# Editing a nanobody against an MGMT family protein

The target was an MGMT family protein from Neisseriales.

Target sequence: MVSAATIKEAVYLVVAAIPSGHVMTYGDIAAMAGWPGRARMVGQLLGSLPEDTQLPWWRVVNAGRTISRRGLTGHDDLQRLILVEEGVTFETNHKIPLRYFYRPASVG

Starting nanobody, numbered sequentially along the chain: EVQLAESGGGLVEPGGSLRLSCAASGRTSRIRAMGWGRQAPGKQRELVATILSNGRTVYVDSVKGRFTISRDNAKNTVYLQMNSLKPEDTAVYYCNALRWDGSGGQDFSWGQGTQVTVSS

The predicted pose of the binder on its target:
Amino acid sequence: MVSAATIKEAVYLVVAAIPSGHVMTYGDIAAMAGWPGRARMVGQLLGSLPEDTQLPWWRVVNAGRTISRRGLTGHDDLQRLILVEEGVTFETNHKIPLRYFYRPASVG
Amino acid sequence: EVQLAESGGGLVEPGGSLRLSCAASGRTSRIRAMGWGRQAPGKQRELVATILSNGRTVYVDSVKGRFTISRDNAKNTVYLQMNSLKPEDTAVYYCNALRWDGSGGQDFSWGQGTQVTVSS
Repeated sequence: MVSAATIKEAVYLVVAAIPSGHVMTYGDIAAMAGWPGRARMVGQLLGSLPEDTQLPWWRVVNAGRTISRRGLTGHDDLQRLILVEEGVTFETNHKIPLRYFYRPASVG
Repeated sequence: EVQLAESGGGLVEPGGSLRLSCAASGRTSRIRAMGWGRQAPGKQRELVATILSNGRTVYVDSVKGRFTISRDNAKNTVYLQMNSLKPEDTAVYYCNALRWDGSGGQDFSWGQGTQVTVSS
């Protein structure tokens, strides 16, 4: 049985590897860490990061290639501003084009 | 829930300065970013500036060099120093916060807003 500390370390290593200007979904991170289908676990682990973390949590996005919405357009998301500064261009439907999605080694 | 309380808005002449403050209260754990958006009459809300919990700041081009965002993490308070104000900066300024909820999702919170009017 893989321990919770080992799972956490694997998730954080995947997140740490996302380069500037690129993103991954919560589900992609879970699958790369060895736990496909566990996207919510990735979110919980990101939520437990220290206040001063240097891990690039802002490069993690939802499965629909979006960041969270509030029933309005995506124009008012803080995460969007950070990603735009890193070179991501959002589509008019507020989705992130597939070319920005990071694909580390295709098998882990 | 996070409650956000803005203050510091007002009427100022072009070229003037204002300092906005926003205090977060309630469930402030796991806040990863705070920032400011603004909405001018007849326009959609736009982001202005954000500060991450690690101190990184990001600005929209129209305010770079004029606005400075800063954060007092001990008080969960963010500030927006606005210098060299222009009539185009007239808007309701809204504080916002990004946090992780306890179930692995993200929450976005907005304050009630504070009016900034720059009259020519």

All structures and binding effects described here are computed predictions, not experimental findings.

## CDR1, CDR2 and the target surface from L46 to E86

The first step made R32->I in the binder's CDR1 and L52->F in CDR2. Predicted affinity was far lower than for the parent sequence, the best design so far, which here was the starting nanobody. R32 had hydrogen-bonded to the backbone of target L46, G47 and L49, while L52 had rested against target W57, W58 and I82. The variant could not be placed reliably. Isoleucine's side chain cannot donate hydrogen bonds and phenylalanine is bulkier than leucine, so either could have been responsible.

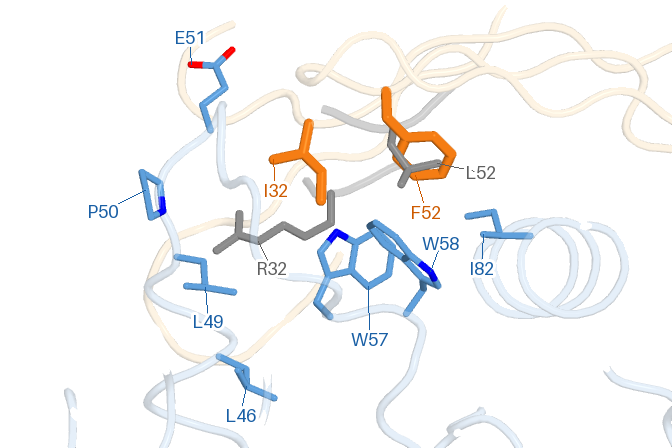
R32->I and L52->F near target L46, L49, W57, W58 and I82, with old side chains gray, new ones orange and target residues blue. These views use one predicted model apiece and draw its polar contacts as dashes; the text follows the consensus of the predictions, so the two can differ.

Step 2 tried R56->N in CDR2. Modelled binding worsened sharply, and no dependable pose emerged. Although close to the positive target R59, the arginine had formed a salt bridge with target E86. Asparagine is shorter and neutral, so losing that bridge probably outweighed any relief from repulsion.

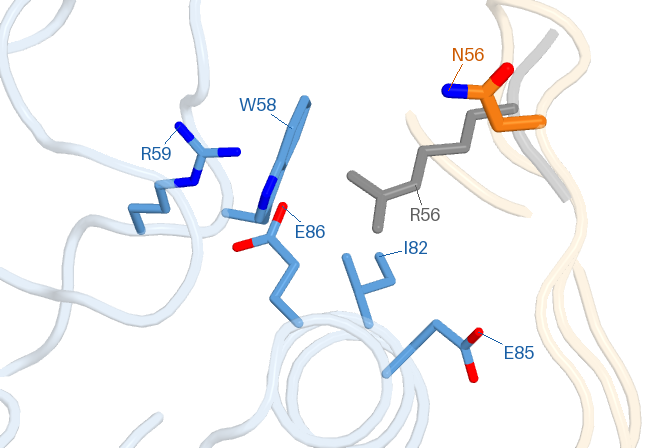
R56->N beside target R59, E85 and E86.

With S53->R in CDR2, the binder was predicted to grip the target more tightly than the parent sequence did. Serine had hydrogen-bonded to the backbone of target E51. Arginine instead formed a salt bridge with E51 and lay against target D52, and binder R30 and R32 also gained contacts with E51. A long, positive side chain apparently suited this acidic loop. The variant became the parent sequence.

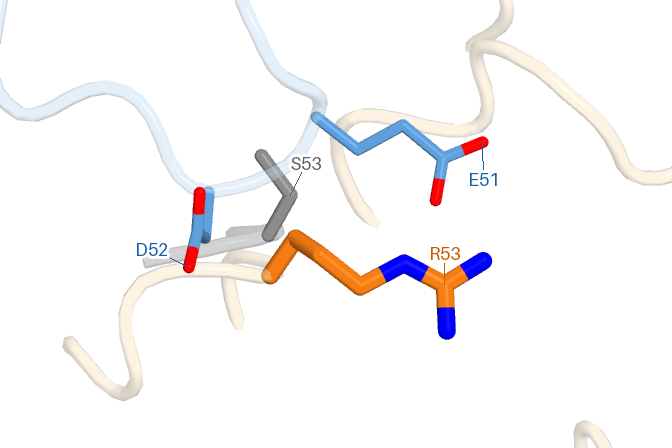
S53->R beside target E51 and D52.

Step 4 combined G35->M at the end of CDR1 with L52->Q. The computed effect on binding was strongly unfavorable, and the binder's placement became uncertain. G35 had only grazed target L78. Methionine may have crowded that spot, or polar glutamine may have been a poor partner for the hydrophobic target W57, W58 and I82.

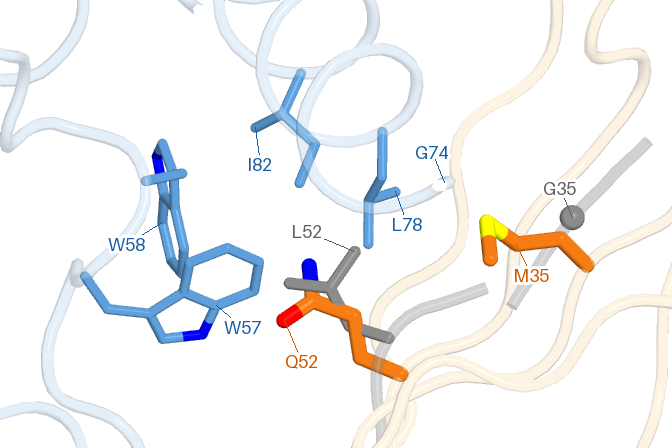
G35->M and L52->Q near target W57, W58, L78 and I82.

R32->Q together with R53->N gave lower predicted affinity than the parent sequence. Q32 touched target E51 but lacked the arginine's hydrogen bonds to the target backbone and its contact with target W57. N53 traded the salt bridge for a hydrogen bond to the E51 backbone, and the pose shifted. Shorter, neutral amides seemed unable to replace this pair of arginines, though their separate costs were unknown.

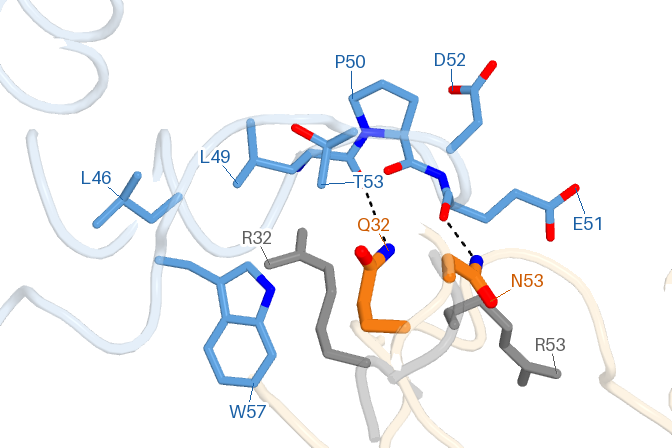
R32->Q and R53->N near target L46, L49, E51, D52 and W57.

Step 6 paired N54->D in CDR2 with G105->L in CDR3, and modelled binding worsened. N54 had touched target D52 and Q54 and hydrogen-bonded to the backbone of target T53. Aspartate merely brushed target W58, perhaps repelled by the acidic loop. L105, replacing a glycine with almost no contact, reached target W57 and L78, but the binder shifted and its R30 and R32 lost their contacts with target E51.

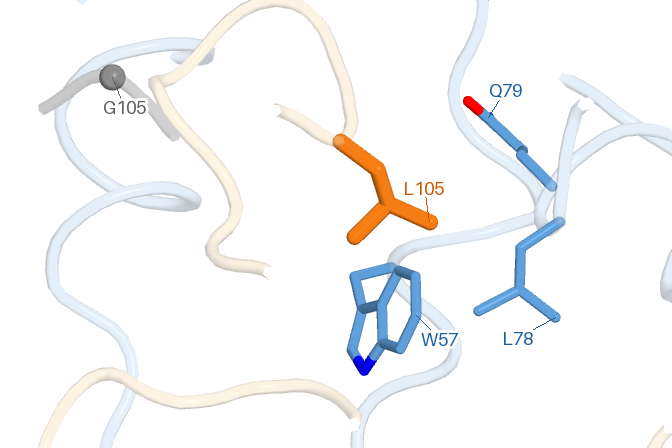
G105->L near target W57, L78 and Q79, with the old binder laid onto the new pose.

Carrying G35->L alone, the binder was expected to hold the target far more loosely. Leucine settled against target L78, which glycine had scarcely reached, so the contacts did not explain the loss. One possibility, also consistent with the methionine variant, was that this position had too little room for a large side chain.

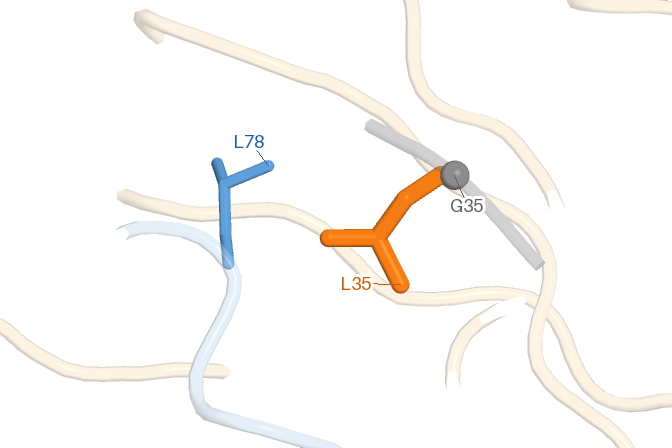
G35->L beside target L78.

Step 8 made R56->F and, in CDR3, A97->V. The predicted effect was unfavorable. Phenylalanine gave up the salt bridge to target E86 and found no stable contact, while V97 only skimmed target L78, where alanine had made no steady contact. The result again suggested that the charge at position 56 was useful, though it did not explain why asparagine had fared worse still.

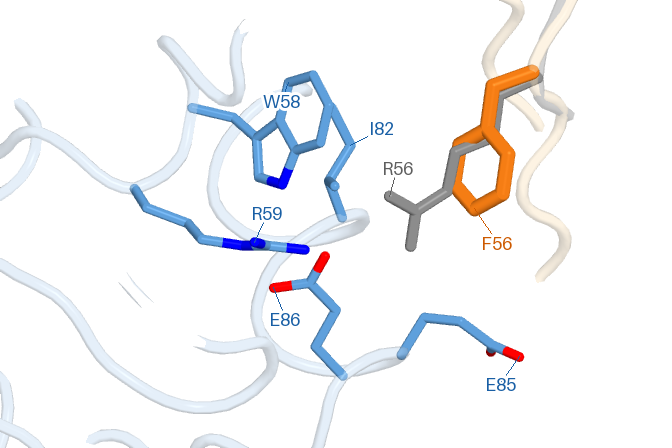
R56->F beside target R59, E85 and E86.

For R32->Y with L52->D, computed affinity was far below that of the parent sequence, and no trustworthy pose was found. Tyrosine was unlikely to reproduce arginine's hydrogen bonds to the target backbone. Aspartate put a charge where leucine had met target W57, W58 and I82, and shielding a charge from water is generally costly. Either edit could have explained the loss.

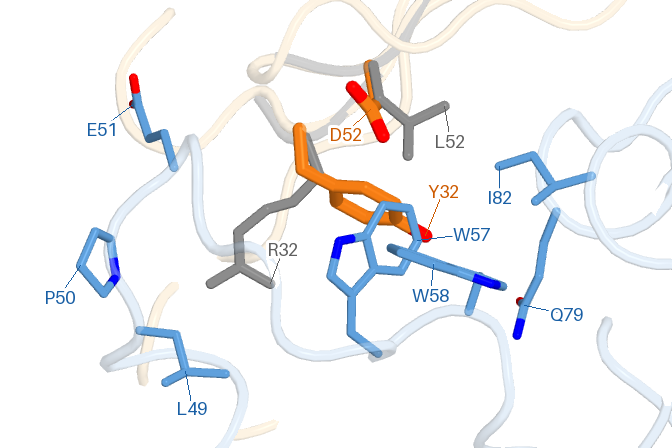
R32->Y and L52->D near target L49, E51, W57, W58 and I82, with the variant laid onto the earlier design's pose.

## CDR3 and the neighboring loops around target W57

Step 10 introduced Y59->F in CDR2 and W100->I in CDR3. Predicted binding held steady, and the parent sequence was kept. Position 59 made only glancing contact with target L81 in both forms. W100 had covered target L46, G47 and W57, whereas the smaller isoleucine kept only W57. A new backbone hydrogen bond between binder G104 and target G43 may have offset the difference.

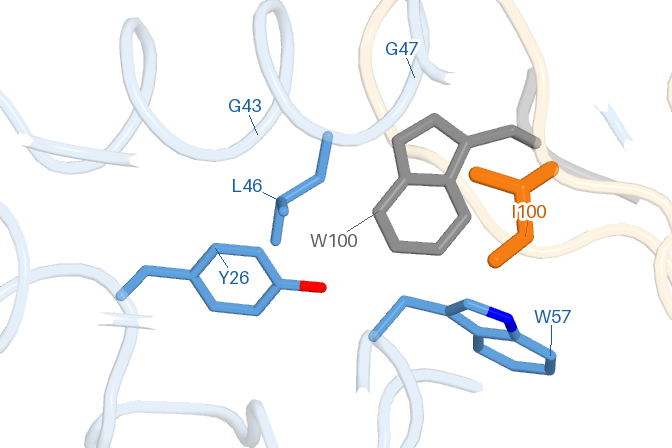
W100->I near target Y26, G43, L46, G47 and W57.

Once R30->Y in CDR1 and N54->F were made, the binder was modelled as gripping more tightly. Position 30 kept its backbone hydrogen bond to target E51. F54 lost asparagine's bond to target T53, but stayed against target D52 and Q54 and added target W58. Meanwhile, binder R32 switched one backbone partner from target L46 to P50. The aromatic contact with W58 was a plausible source of the gain, but neither edit was tested alone. Both passed into the parent sequence.

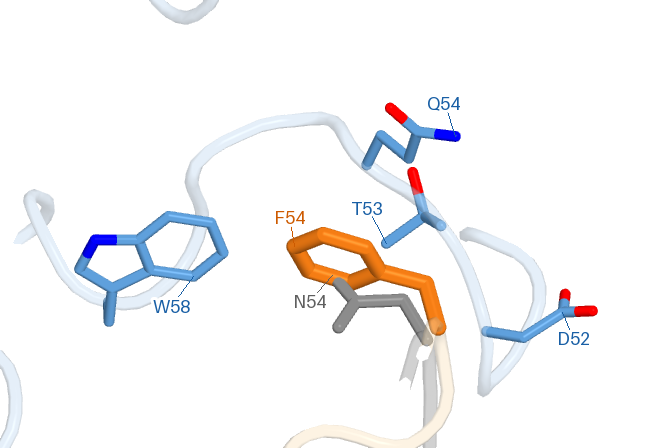
N54->F beside target D52, T53, Q54 and W58.

Step 12 combined the reversion Y30->R with Q106->F in CDR3, and the computed effect was strongly unfavorable. R30 added a hydrogen bond to the backbone of target G47. Position 106 lost its hydrogen bond to target D77, with phenylalanine instead leaning on target W57 and bonding through its backbone to target R69. This pair alone could not show which edit was costly.

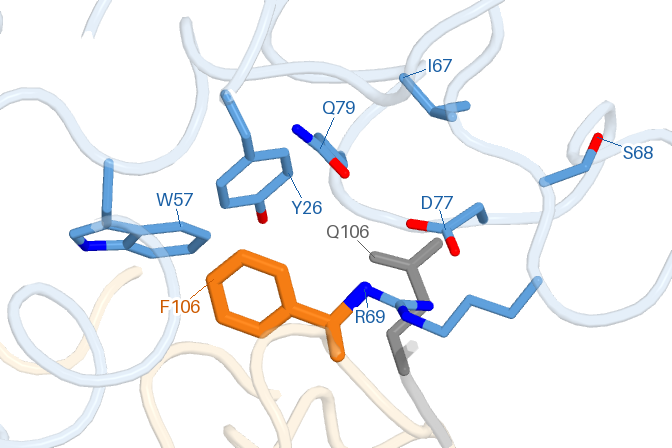
Q106->F near target W57, R69, D77 and Q79.

Q106->F by itself also gave far lower predicted affinity, so it could account for the previous result. The ring met target W57 and Q79, but the bond to target D77 was gone and binder W100 lost its own contact with W57. Position 106 seemed better served by a flexible polar side chain than by a ring that might compete with W100.

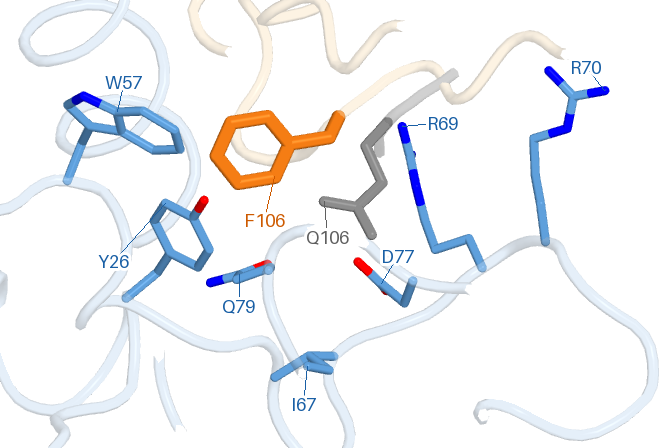
Q106->F near target Y26, W57, D77 and Q79.

Step 14 made R32->I with S103->A in CDR3. Modelled binding worsened greatly, leaving no reliable pose. The edits removed side chains that had hydrogen-bonded to the backbone of target G47, L49 and P50 (R32) and to target R69 (S103). Every variant lacking R32 had fared poorly, which implicated the arginine, although each had carried a second edit.

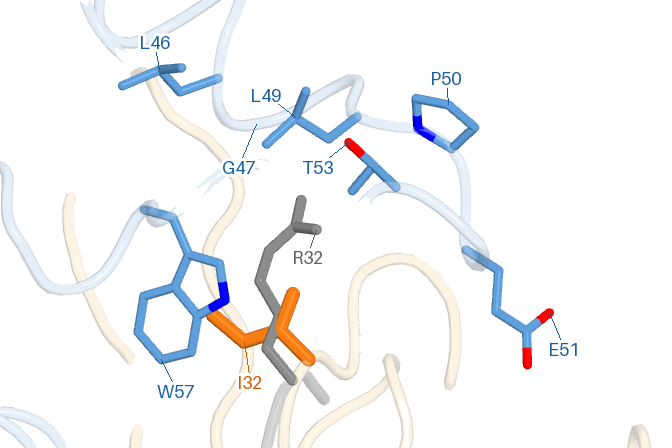
R32->I near target G47, L49, P50 and W57.

With Y30->R and the CDR3 edit G102->S, the binder was expected to grip more tightly than the parent sequence. R30 bonded to the backbone of target G47 while keeping its link to target E51. Position 102 exchanged a backbone hydrogen bond to target Y26 for light contact with target Q44, G47 and S48. Binder R32 returned from target P50 to L46, and binder W100 bonded to the backbone of target G43. This richer network along the target helix may have explained the gain, which could not be assigned to one edit. Both were carried forward.

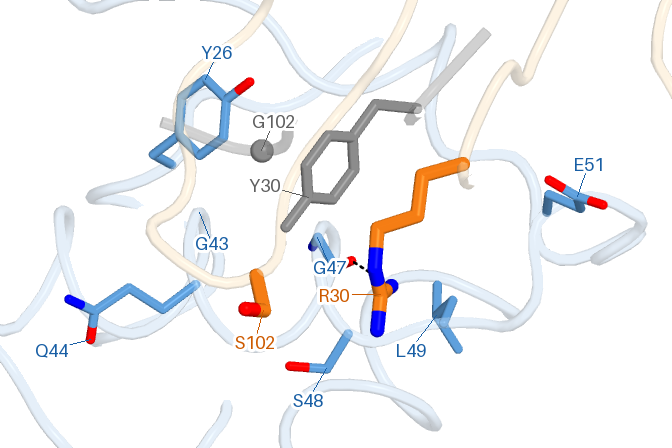
Y30->R and G102->S near target Y26, Q44, G47, S48 and E51.

Step 16 tried A97->L and S102->T, with a strongly unfavorable predicted effect. Leucine, like alanine, hardly reached target L78. Threonine lost serine's light contacts, and binder R30 and F108 lost their contacts with target G47 and D76, respectively. The added bulk may have reshaped CDR3, but such modest contact changes did not clearly explain so large a drop.

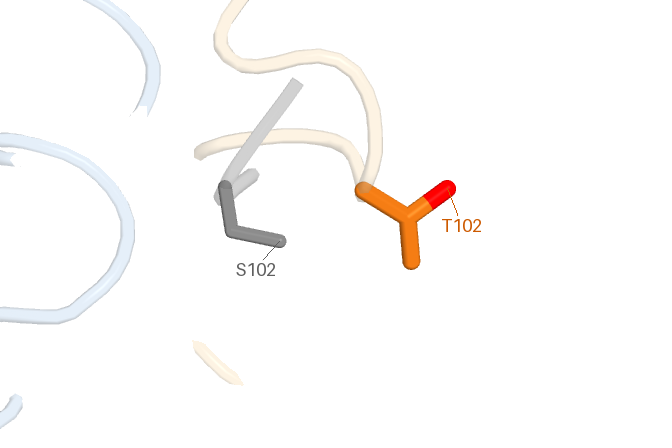
S102->T, with the old binder laid onto the new pose and no target residue close enough to be drawn.

## CDR2 and its surroundings, from target E51 to E85

R30->T with F54->Y gave much lower computed affinity. Y54 touched the same target residues as phenylalanine, namely D52, Q54 and W58. T30 made no lasting contact, losing the bonds to target G47 and E51. That pointed toward position 30, although a cost from tyrosine's hydroxyl could not be excluded.

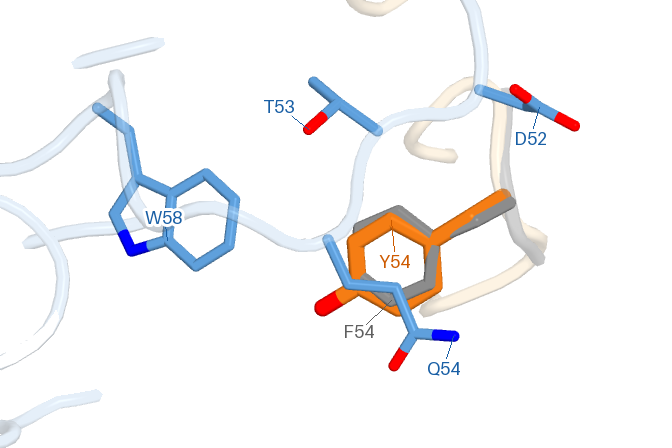
F54->Y beside target D52, Q54 and W58.

Step 18 paired L52->D with A97->L. Predicted binding worsened severely, and the binder had no well-defined position. Aspartate again replaced the leucine facing target W57, W58 and I82, probably a poor setting for a charge. However, position 97 had barely met target L78, and leucine there had already appeared in another poor variant, so the cause remained ambiguous.

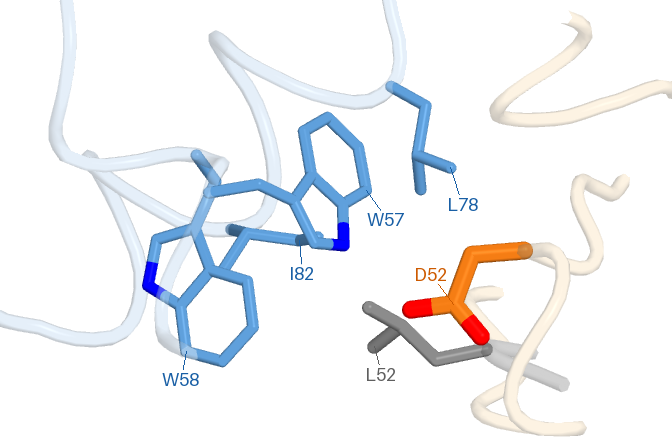
L52->D near target W57, W58, L78 and I82.

With R53->S and the CDR2 edit V58->I, the modelled grip was looser than that of the parent sequence. Serine restored the backbone hydrogen bond to target E51 but gave up the salt bridge and the contact with target D52. I58 kept valine's contacts with target L81 and E85 but lost target I82. Since S53->R alone had helped, its reversal probably contributed.

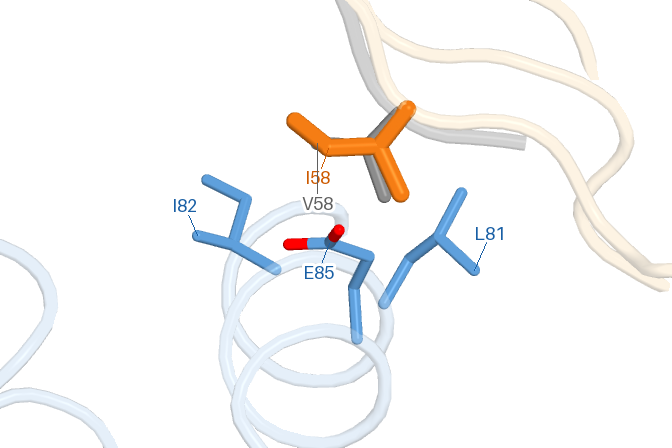
V58->I beside target L81, I82 and E85.

## The resulting interface

The best design came from step 15. It carried S53->R, N54->F and G102->S, with position 30 back to arginine. It was predicted to bind far better than the starting nanobody, with a confidently modelled interface.

Final sequence: EVQLAESGGGLVEPGGSLRLSCAASGRTSRIRAMGWGRQAPGKQRELVATILRFGRTVYVDSVKGRFTISRDNAKNTVYLQMNSLKPEDTAVYYCNALRWDSSGGQDFSWGQGTQVTVSS

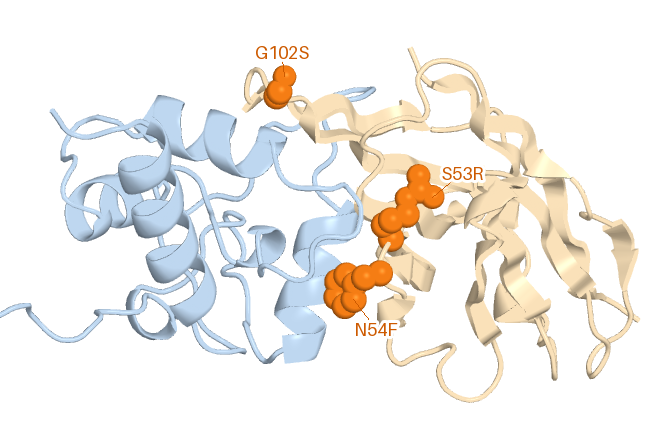
The whole final complex, with the target pale blue, the binder pale orange and side chains that differ from the start as orange spheres.

## What the target wants from a binder

The predictions favored a hydrophobic center bordered by arginines. At the center, binder L52 met target W57, W58 and I82, F54 extended the contact with W58, and V58 and L98 covered target L81 and L78, respectively. Binder W100 lay across target Y26, L46, G47 and W57, although a variant with isoleucine there was tolerated.

At the border, binder R53 paired with target E51 and R56 with target E85 and E86, while R30 and R32 donated hydrogen bonds to the target backbone between L46 and L49. The predictions also favored glycine at binder position 35, polar glutamine at 106, and small residues at 97 and 102.

The clearest things to avoid, each tested alone, were leucine at binder position 35, asparagine at 56 and phenylalanine at 106. Replacing R32 or L52, enlarging A97, or putting aspartate at 54 was also disfavored, though only in paired edits. Added hydrophobic contact did not guarantee better predicted binding, and the favored designs kept the surrounding salt bridges and most of the hydrogen bonds.